# Designing a minibinder against an LprI-like domain

The target was a lysozyme inhibitor LprI-like N-terminal domain-containing protein from Alphaproteobacteria, and the binder was a helical protein of 63 residues. All structures and binding outcomes described here were computed, not measured.

Target sequence: MFALILVGSLLASSQVKPSSQAEVRDICSLQNFSQVAFGNCLKAYVGESATRLATAERDAVARIENWDEDVRYRAQARGALATSNAEFLRFRARECGFASALAGGSIGTAREHWQLACVYELNISRAASLDGFVAGLPQRGS

Starting binder sequence: DQREAAKKLFEKAIEKLKEPGSKNPEARRKIKILARLILSFADRGIITKEEADYFLRKVKALE

In silico complex, binder last:
Amino acid sequence: MFALILVGSLLASSQVKPSSQAEVRDICSLQNFSQVAFGNCLKAYVGESATRLATAERDAVARIENWDEDVRYRAQARGALATSNAEFLRFRARECGFASALAGGSIGTAREHWQLACVYELNISRAASLDGFVAGLPQRGS
Amino acid sequence: DQREAAKKLFEKAIEKLKEPGSKNPEARRKIKILARLILSFADRGIITKEEADYFLRKVKALE
């Protein structure tokens, strides 16, 4: 019996999903009137994006492991995914370090806020990319 | 759903910007941000064009 996940639906209906770092900053700016509250809003979105990314990574592994293909090529894809994930983390650190630097040197909280918005965008974009890569893999038993 | 969450975001933002102490330059910047976000969400199909027109009329009343 399919159990409707109403709790998940309620959470989705109570929060907008920004599609870019500019959007997440705009949404958090509209909802919050202090720098502390603005920062906490960004951190919450980053937390959600990290969960979204972790889910996409886990699902990508599962789809590769159940790929209707020879075990050798499934193993090669798993290795390529692991390497790609590691390079993504390095790229994200460097890219969002650059974004942070563009906020200037005089206000530490501004640098953190620009970094957080950048991390959010890269996480959701990477998650969508992973989903797209594996969506078409023929699955055994399907 | 994301549509209802977006509408709640806009209603709440408009209500906050109606408050008597909200006529400073910071509030004017937020009015511009709000208008931009409404247009973006309509363009992304999160809200309908009719809903966007409704919210933009309310934003115009804020100046």
């Amino acid at each position: 019996m399919f159990a409707l996940i109403l709790v998940g639906s309620l959470l989705a209906s109570s929060q907008v999903k920004p599609s870019s770092q500019a959007e997440v900053r705009d949404i958090c700016s509209l909802q919050n009137f202090s720098q502390v509250a603005f920062g906490n809003c960004l951190k919450a979105y980053v937390g959600e994006s990290a969960t979204r990314l972790a889910t996409a990574e886990r699902d990508a592994v599962a789809r590769i492991e159940n790929w209707d293909e020879d075990v050798r090529y499934r193993a090669q894809a798993r290795g390529a995914l692991a390497t790609s994930n590691a390079e993504f983390l390095r790229f994200r650190a460097r890219e969002c370090g650059f974004a942070s630097a563009l906020a200037g040197g005089s206000i530490g909280t501004a640098r953190e806020h620009w970094q957080l918005a950048c991390v959010y965008e890269l996480n959701i974009s990477r998650a969508a990319s992973l989903d797209g890569f594996v969506a078409g893999l023929p699955q055994r038993g399907s | 759903d994301q549509r209802e969450a977006a509408k709640k975001l806009f209603e709440k933002a408009i209500e906050k910007l109606k408050e008597p102490g909200s006529k400073n330059p910071e509030a004017r910047r937020k009015i511009k941000i709000l208008a931009r976000l409404i247009l973006s969400f309509a363009d992304r199909g999160i809200i309908t064009k009719e809903e966007a027109d409704y919210f933009l009329r309310k934003v115009k009343a804020l100046e």

The site lay near the target's N-terminus, running from S13 and S14 through a loop (Q15 to S19) and along a helix to N32 and F33. That helix offered two acids, E23 and D26, and two hydrophobic side chains, I27 and L30. The binder met this surface with its first two helices.

## Step 1: R44L

Introduced into the starting design, R44L produced a large loss in predicted binding. R44, on the binder's second helix, had formed a salt bridge with target E23. Leucine, short and uncharged, only grazed that glutamate. The pose shifted, and binder L9 lost its contact with target I27. The starting design remained the running best.

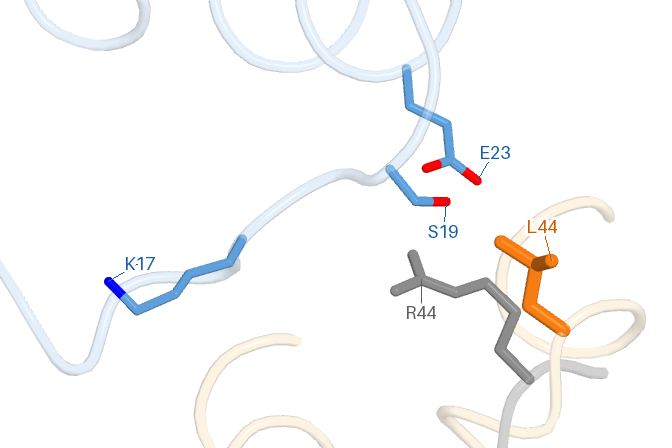
R44L near target K17, S19 and E23, with the old side chain in gray, the new one in orange and target residues in blue. These views use one predicted model apiece and draw its polar contacts as dashes; the text goes by what most predictions agree on, which may be fewer bonds.

## Step 2: D1E and R44M

The pair D1E and R44M was classed as affinity-reducing in the prediction and was dropped. Binder D1 had brushed target A12 and S13, while glutamate found no lasting contact. Methionine at 44 is long and flexible but neutral, and it only skimmed target S19 and E23. The missing salt bridge was the likelier cause, although the two replacements were not separated.

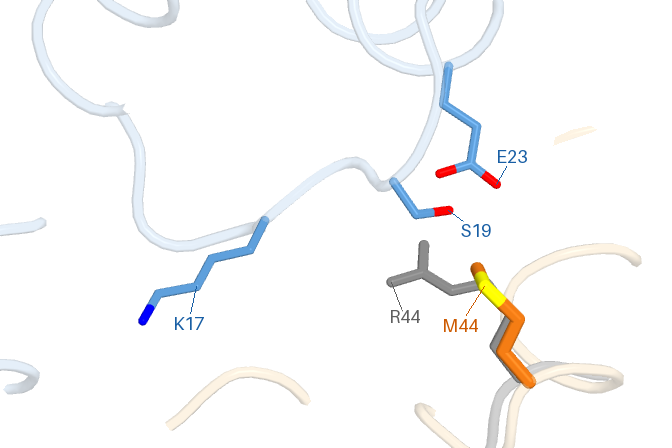
R44M beside target K17, S19 and E23.

## Step 3: R44Y

Grafting R44Y onto the running best loosened its predicted grip, so arginine stayed. Tyrosine hardly reached target E23, and binder K30 traded a hydrogen bond to the backbone of target N32 for one to S29. Bulk and a hydroxyl group apparently could not stand in for a positive charge.

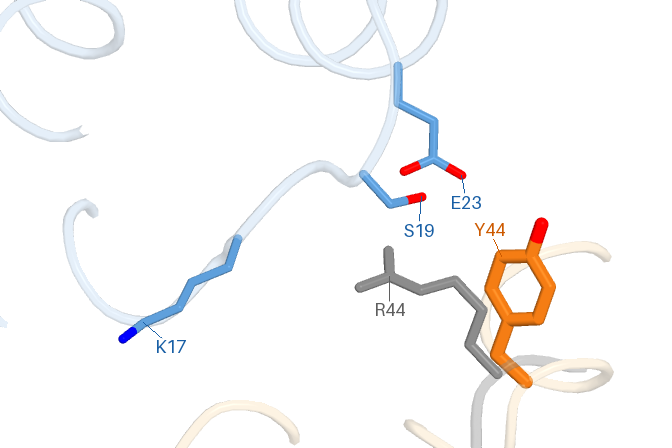
R44Y with target K17, S19 and E23.

## Step 4: A5V

A5V produced no net change in predicted binding and was not kept. Alanine, on the binder's first helix, had rested against target S14 and Q15, and valine added V16. Binder F41 gained contacts with target E23 and I27 while binder L9 lost I27, so the gains and the loss may have cancelled.

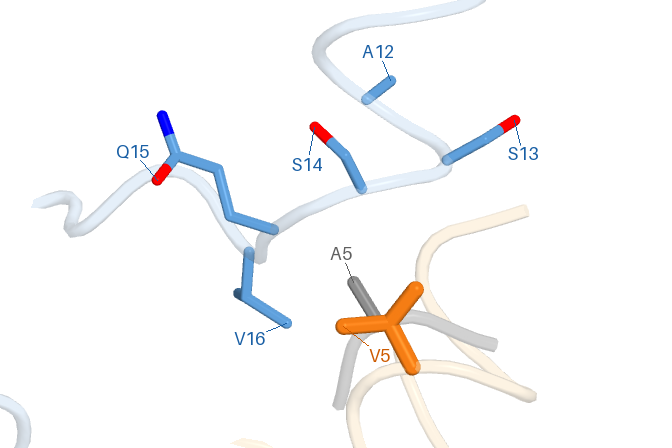
A5V alongside target residues A12 to V16.

## Step 5: K7I

K7I was predicted to enhance affinity and entered the running best. Neither residue at this first-helix position held a steady contact with the target. Elsewhere, binder F41 settled against target E23 and binder R44 against S19, while binder L9 lost I27. The effect was presumably indirect, and the contacts did not explain it well.

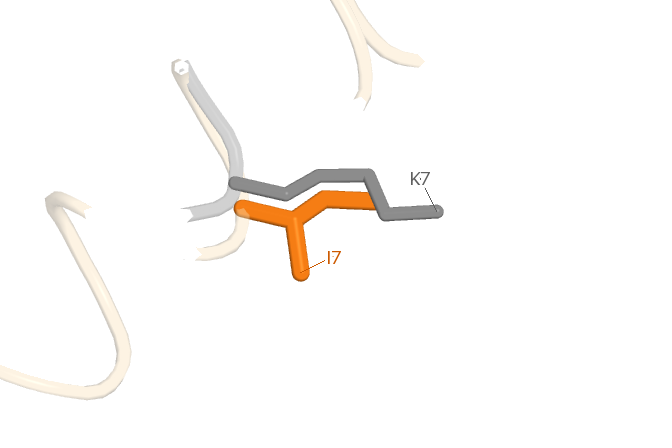
K7I, with no target residue near enough to draw.

## Step 6: R36L

Grafting on R36L greatly weakened the predicted grip, and it was discarded. R36, on the binder's second helix, had formed a salt bridge with target D26. With leucine there, the complex could not be placed with confidence, so no new contacts could be read. The charge pair probably helped to anchor the binder.

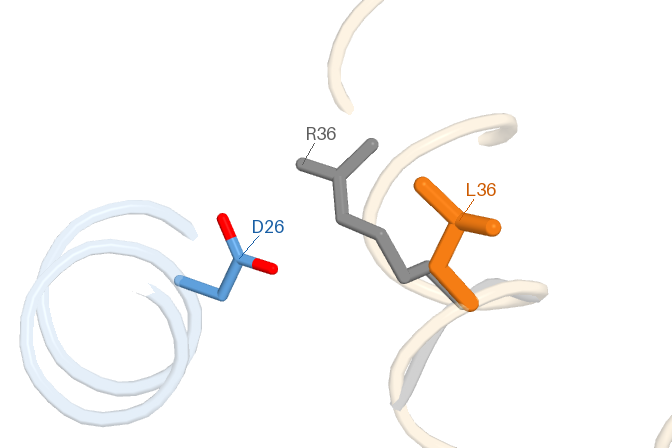
R36L near target D26, with the variant laid onto the earlier design's pose.

## Step 7: L34Y

Introduced into the running best, L34Y lowered predicted binding and was set aside. Leucine and tyrosine both lay against target L30 from the second helix, so the contacts did not account for the loss. A larger, more polar ring may simply have suited that aliphatic partner less well.

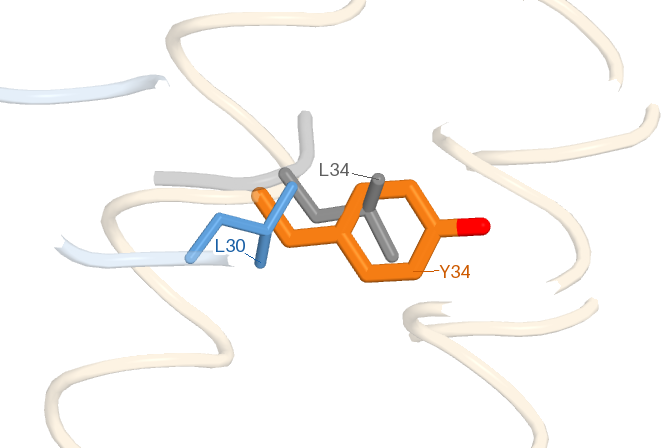
L34Y next to target L30.

## Step 8: D1S and K8E

D1S with K8E came out as affinity-neutral in the prediction, and neither was retained. Neither binder position engaged the target steadily before or after, which may be why the altered charges were tolerated. Binder A5 picked up a contact with target V16, to no evident benefit.

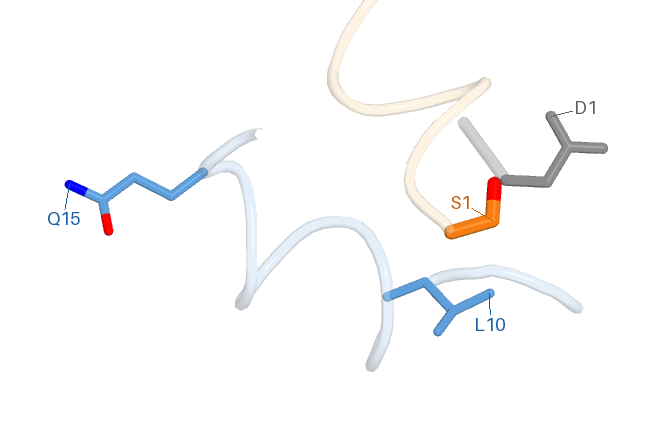
D1S with target L10 and Q15.

## Step 9: A5L

Grafting A5L onto the running best improved its predicted grip, and it was carried forward. By this stage the alanine only brushed target Q15 and V16. Leucine packed against S14 and Q15, and binder Q2 gained a hydrogen bond to the backbone of target Q15. Its longer reach may have seated this end of the helix better than valine's, though valine had been tested before K7I was present.

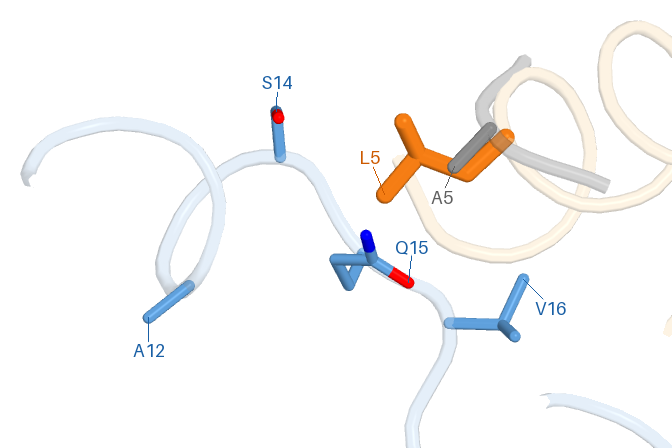
A5L among target A12, S14, Q15 and V16.

## Step 10: L9F and L37I

Together, L9F and L37I produced a loss in predicted binding, and both leucines stayed. Phenylalanine at 9 kept target V16, L30 and Q31 and added I27, while isoleucine at 37 kept target D26 and I27 and added L30. Binder K30 and I33 also gained target L30, but binder A13 lost it, and binder R29 lost a hydrogen bond to target S29. Added contacts evidently did not ensure a better fit, and neither replacement could be blamed alone.

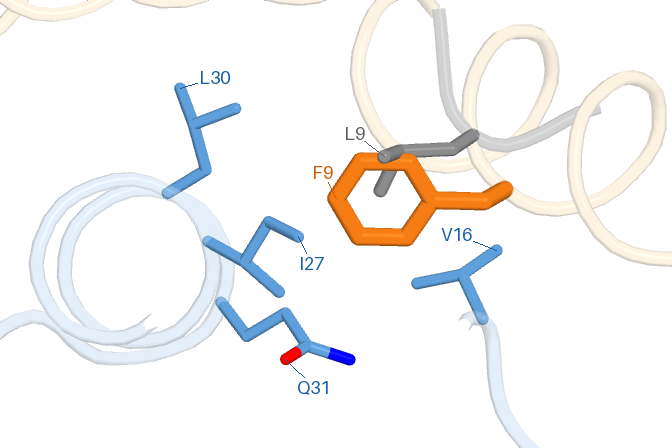
L9F facing target V16, I27, L30 and Q31.

## Step 11: P20I and I33D

P20I with I33D was classed as affinity-enhancing in the prediction, and both joined the running best. Proline, at the end of the binder's first helix, had no steady partner, whereas isoleucine gave a hydrophobic contact with target F33. On the second helix, aspartate at 33 still lay against target D26, now bringing like charges together, but it hydrogen-bonded to target S29 as binder R29 let go. Binder S40 also packed against target E23. The new contacts may have outweighed the repulsion, but the credit could not be divided.

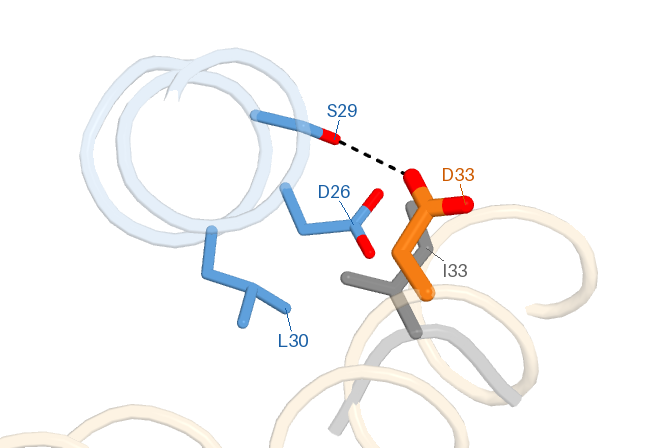
I33D beside target D26, S29 and L30.

## Step 12: Q2E

Grafting on Q2E loosened the predicted grip, so it was not adopted. Binder Q2 had hydrogen-bonded to the backbone of target Q15 and K17 and packed against V16 and K17. Glutamate kept only V16, and binder R44 lost a hydrogen bond to target S19. Glutamine's amide can donate hydrogen bonds to backbone carbonyls and a carboxylate cannot, which plausibly explained the loss.

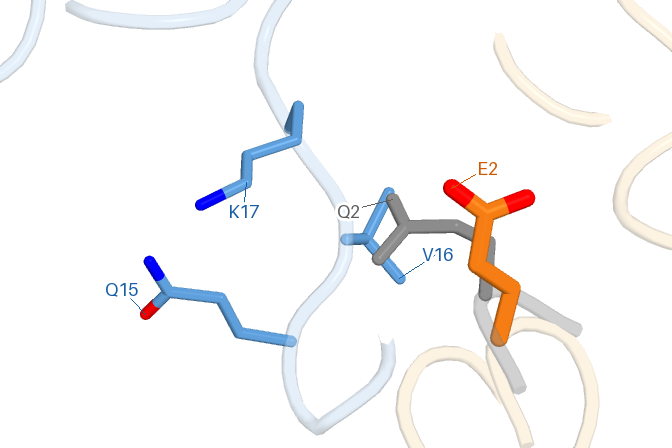
Q2E near target Q15, V16 and K17.

## Step 13: Q2E and A35I

Introduced together, Q2E and A35I left predicted binding about the same and were not kept. Glutamate again gave up the backbone hydrogen bonds. Binder position 35, on the second helix, made no steady target contact with either side chain, but binder L37 gained target L30 and binder F41 gained I27. Comparison with step 12 suggested that A35I indirectly offset the cost of Q2E.

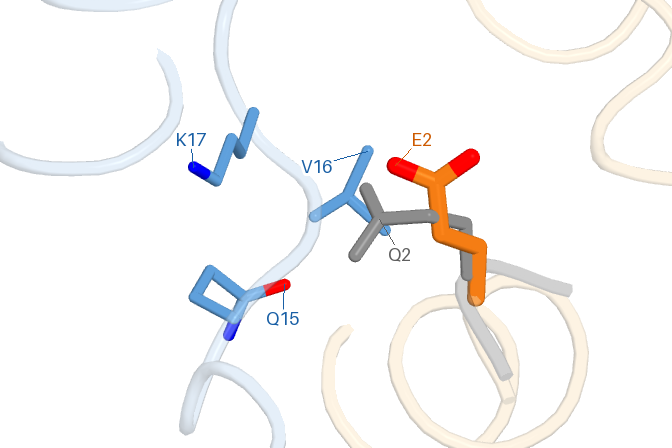
Q2E in the paired variant, with target Q15, V16 and K17.

## Step 14: R44Q

R44Q was predicted to reduce affinity sharply and was rejected. Binder R44 by now combined its salt bridge to target E23 with hydrogen bonds to S19 and the K17 backbone. Glutamine hydrogen-bonded to S19 and E23 but lacked the charge and the K17 bond. Binder Q2, K30 and D33 also lost hydrogen bonds. As with leucine, methionine and tyrosine, a neutral side chain seemed unable to do arginine's job.

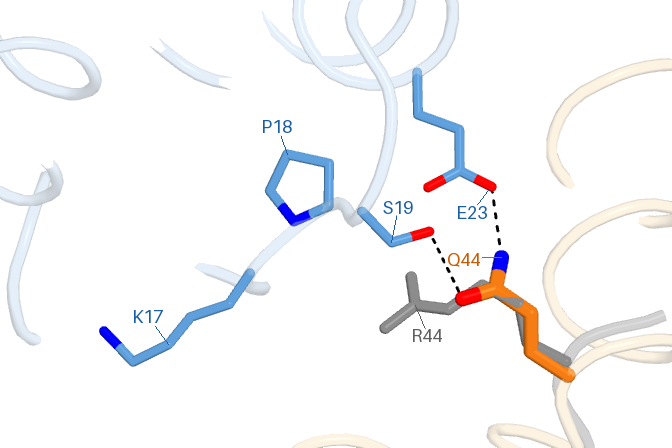
R44Q with target K17, P18, S19 and E23.

## Step 15: L9T

Grafting L9T onto the running best weakened its predicted grip, and leucine was retained. L9 had packed against target Q31 from the first helix, whereas threonine only grazed V16 and Q31. It was probably too short to fill the space.

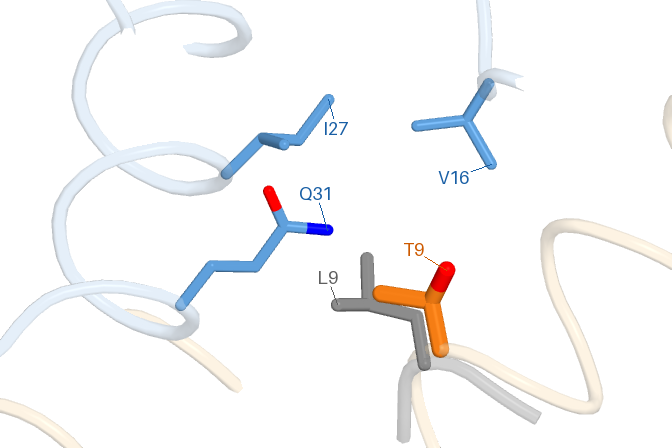
L9T opposite target V16, I27 and Q31.

## Step 16: T48S

T48S produced no net change in predicted binding and was left out. Neither side chain in this binder loop engaged the target, so removing a methyl group had little to disturb.

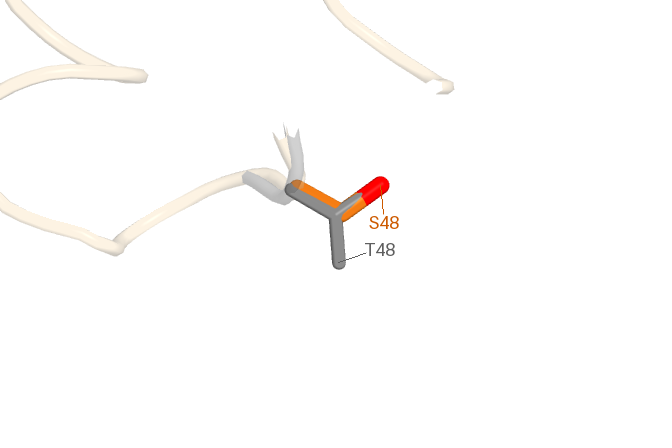
T48S, with no target residue in drawing range.

## Step 17: V59A

V59A was affinity-neutral in the prediction, and the running best stood. The position lay on the binder's third helix and had no steady target contact in either form. Binder F41 gained target I27 without apparent benefit.

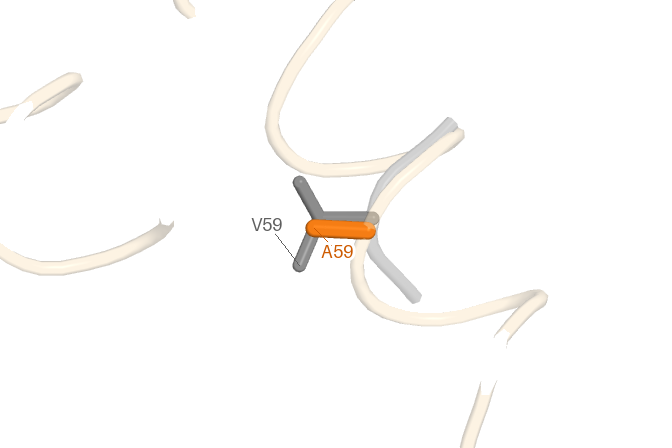
V59A, with no target residue close enough to show.

## What the target favors

The best design was the one from step 11, carrying A5L, K7I, P20I and I33D. It was predicted to bind far better than the starting design, with a confidently modelled interface.

Final binder sequence: DQRELAIKLFEKAIEKLKEIGSKNPEARRKIKDLARLILSFADRGIITKEEADYFLRKVKALE

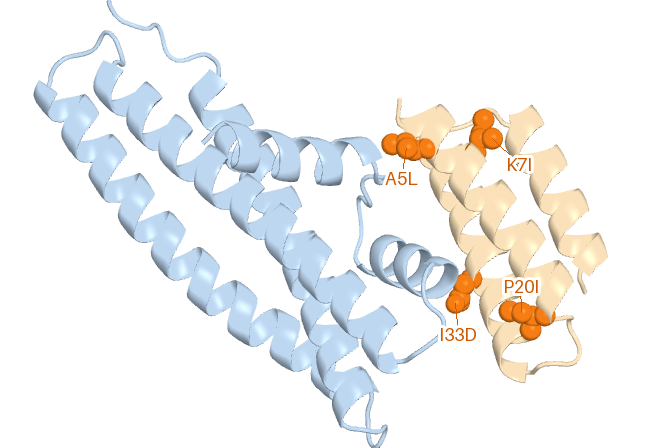
The final complex, with the target in pale blue, the binder in pale orange and the side chains that differ from the start as orange spheres.

Above all, the predictions favored arginines at binder positions 36 and 44, paired with target D26 and E23. They also favored glutamine at 2, hydrogen-bonding to the target's loop backbone, and leucines at 5, 9 and 34, against target S14 and Q15, Q31, and L30 respectively. Isoleucine at 7 helped from outside the interface, while isoleucine at 20 and aspartate at 33 were supported only as a pair. Binder A13, K16, K30, L37, S40 and F41 completed the interface but were never varied alone.

The changes to avoid, by these predictions, were neutral replacements for either arginine, glutamate at 2 on its own, threonine at 9, tyrosine at 34, and the combination of L9F and L37I.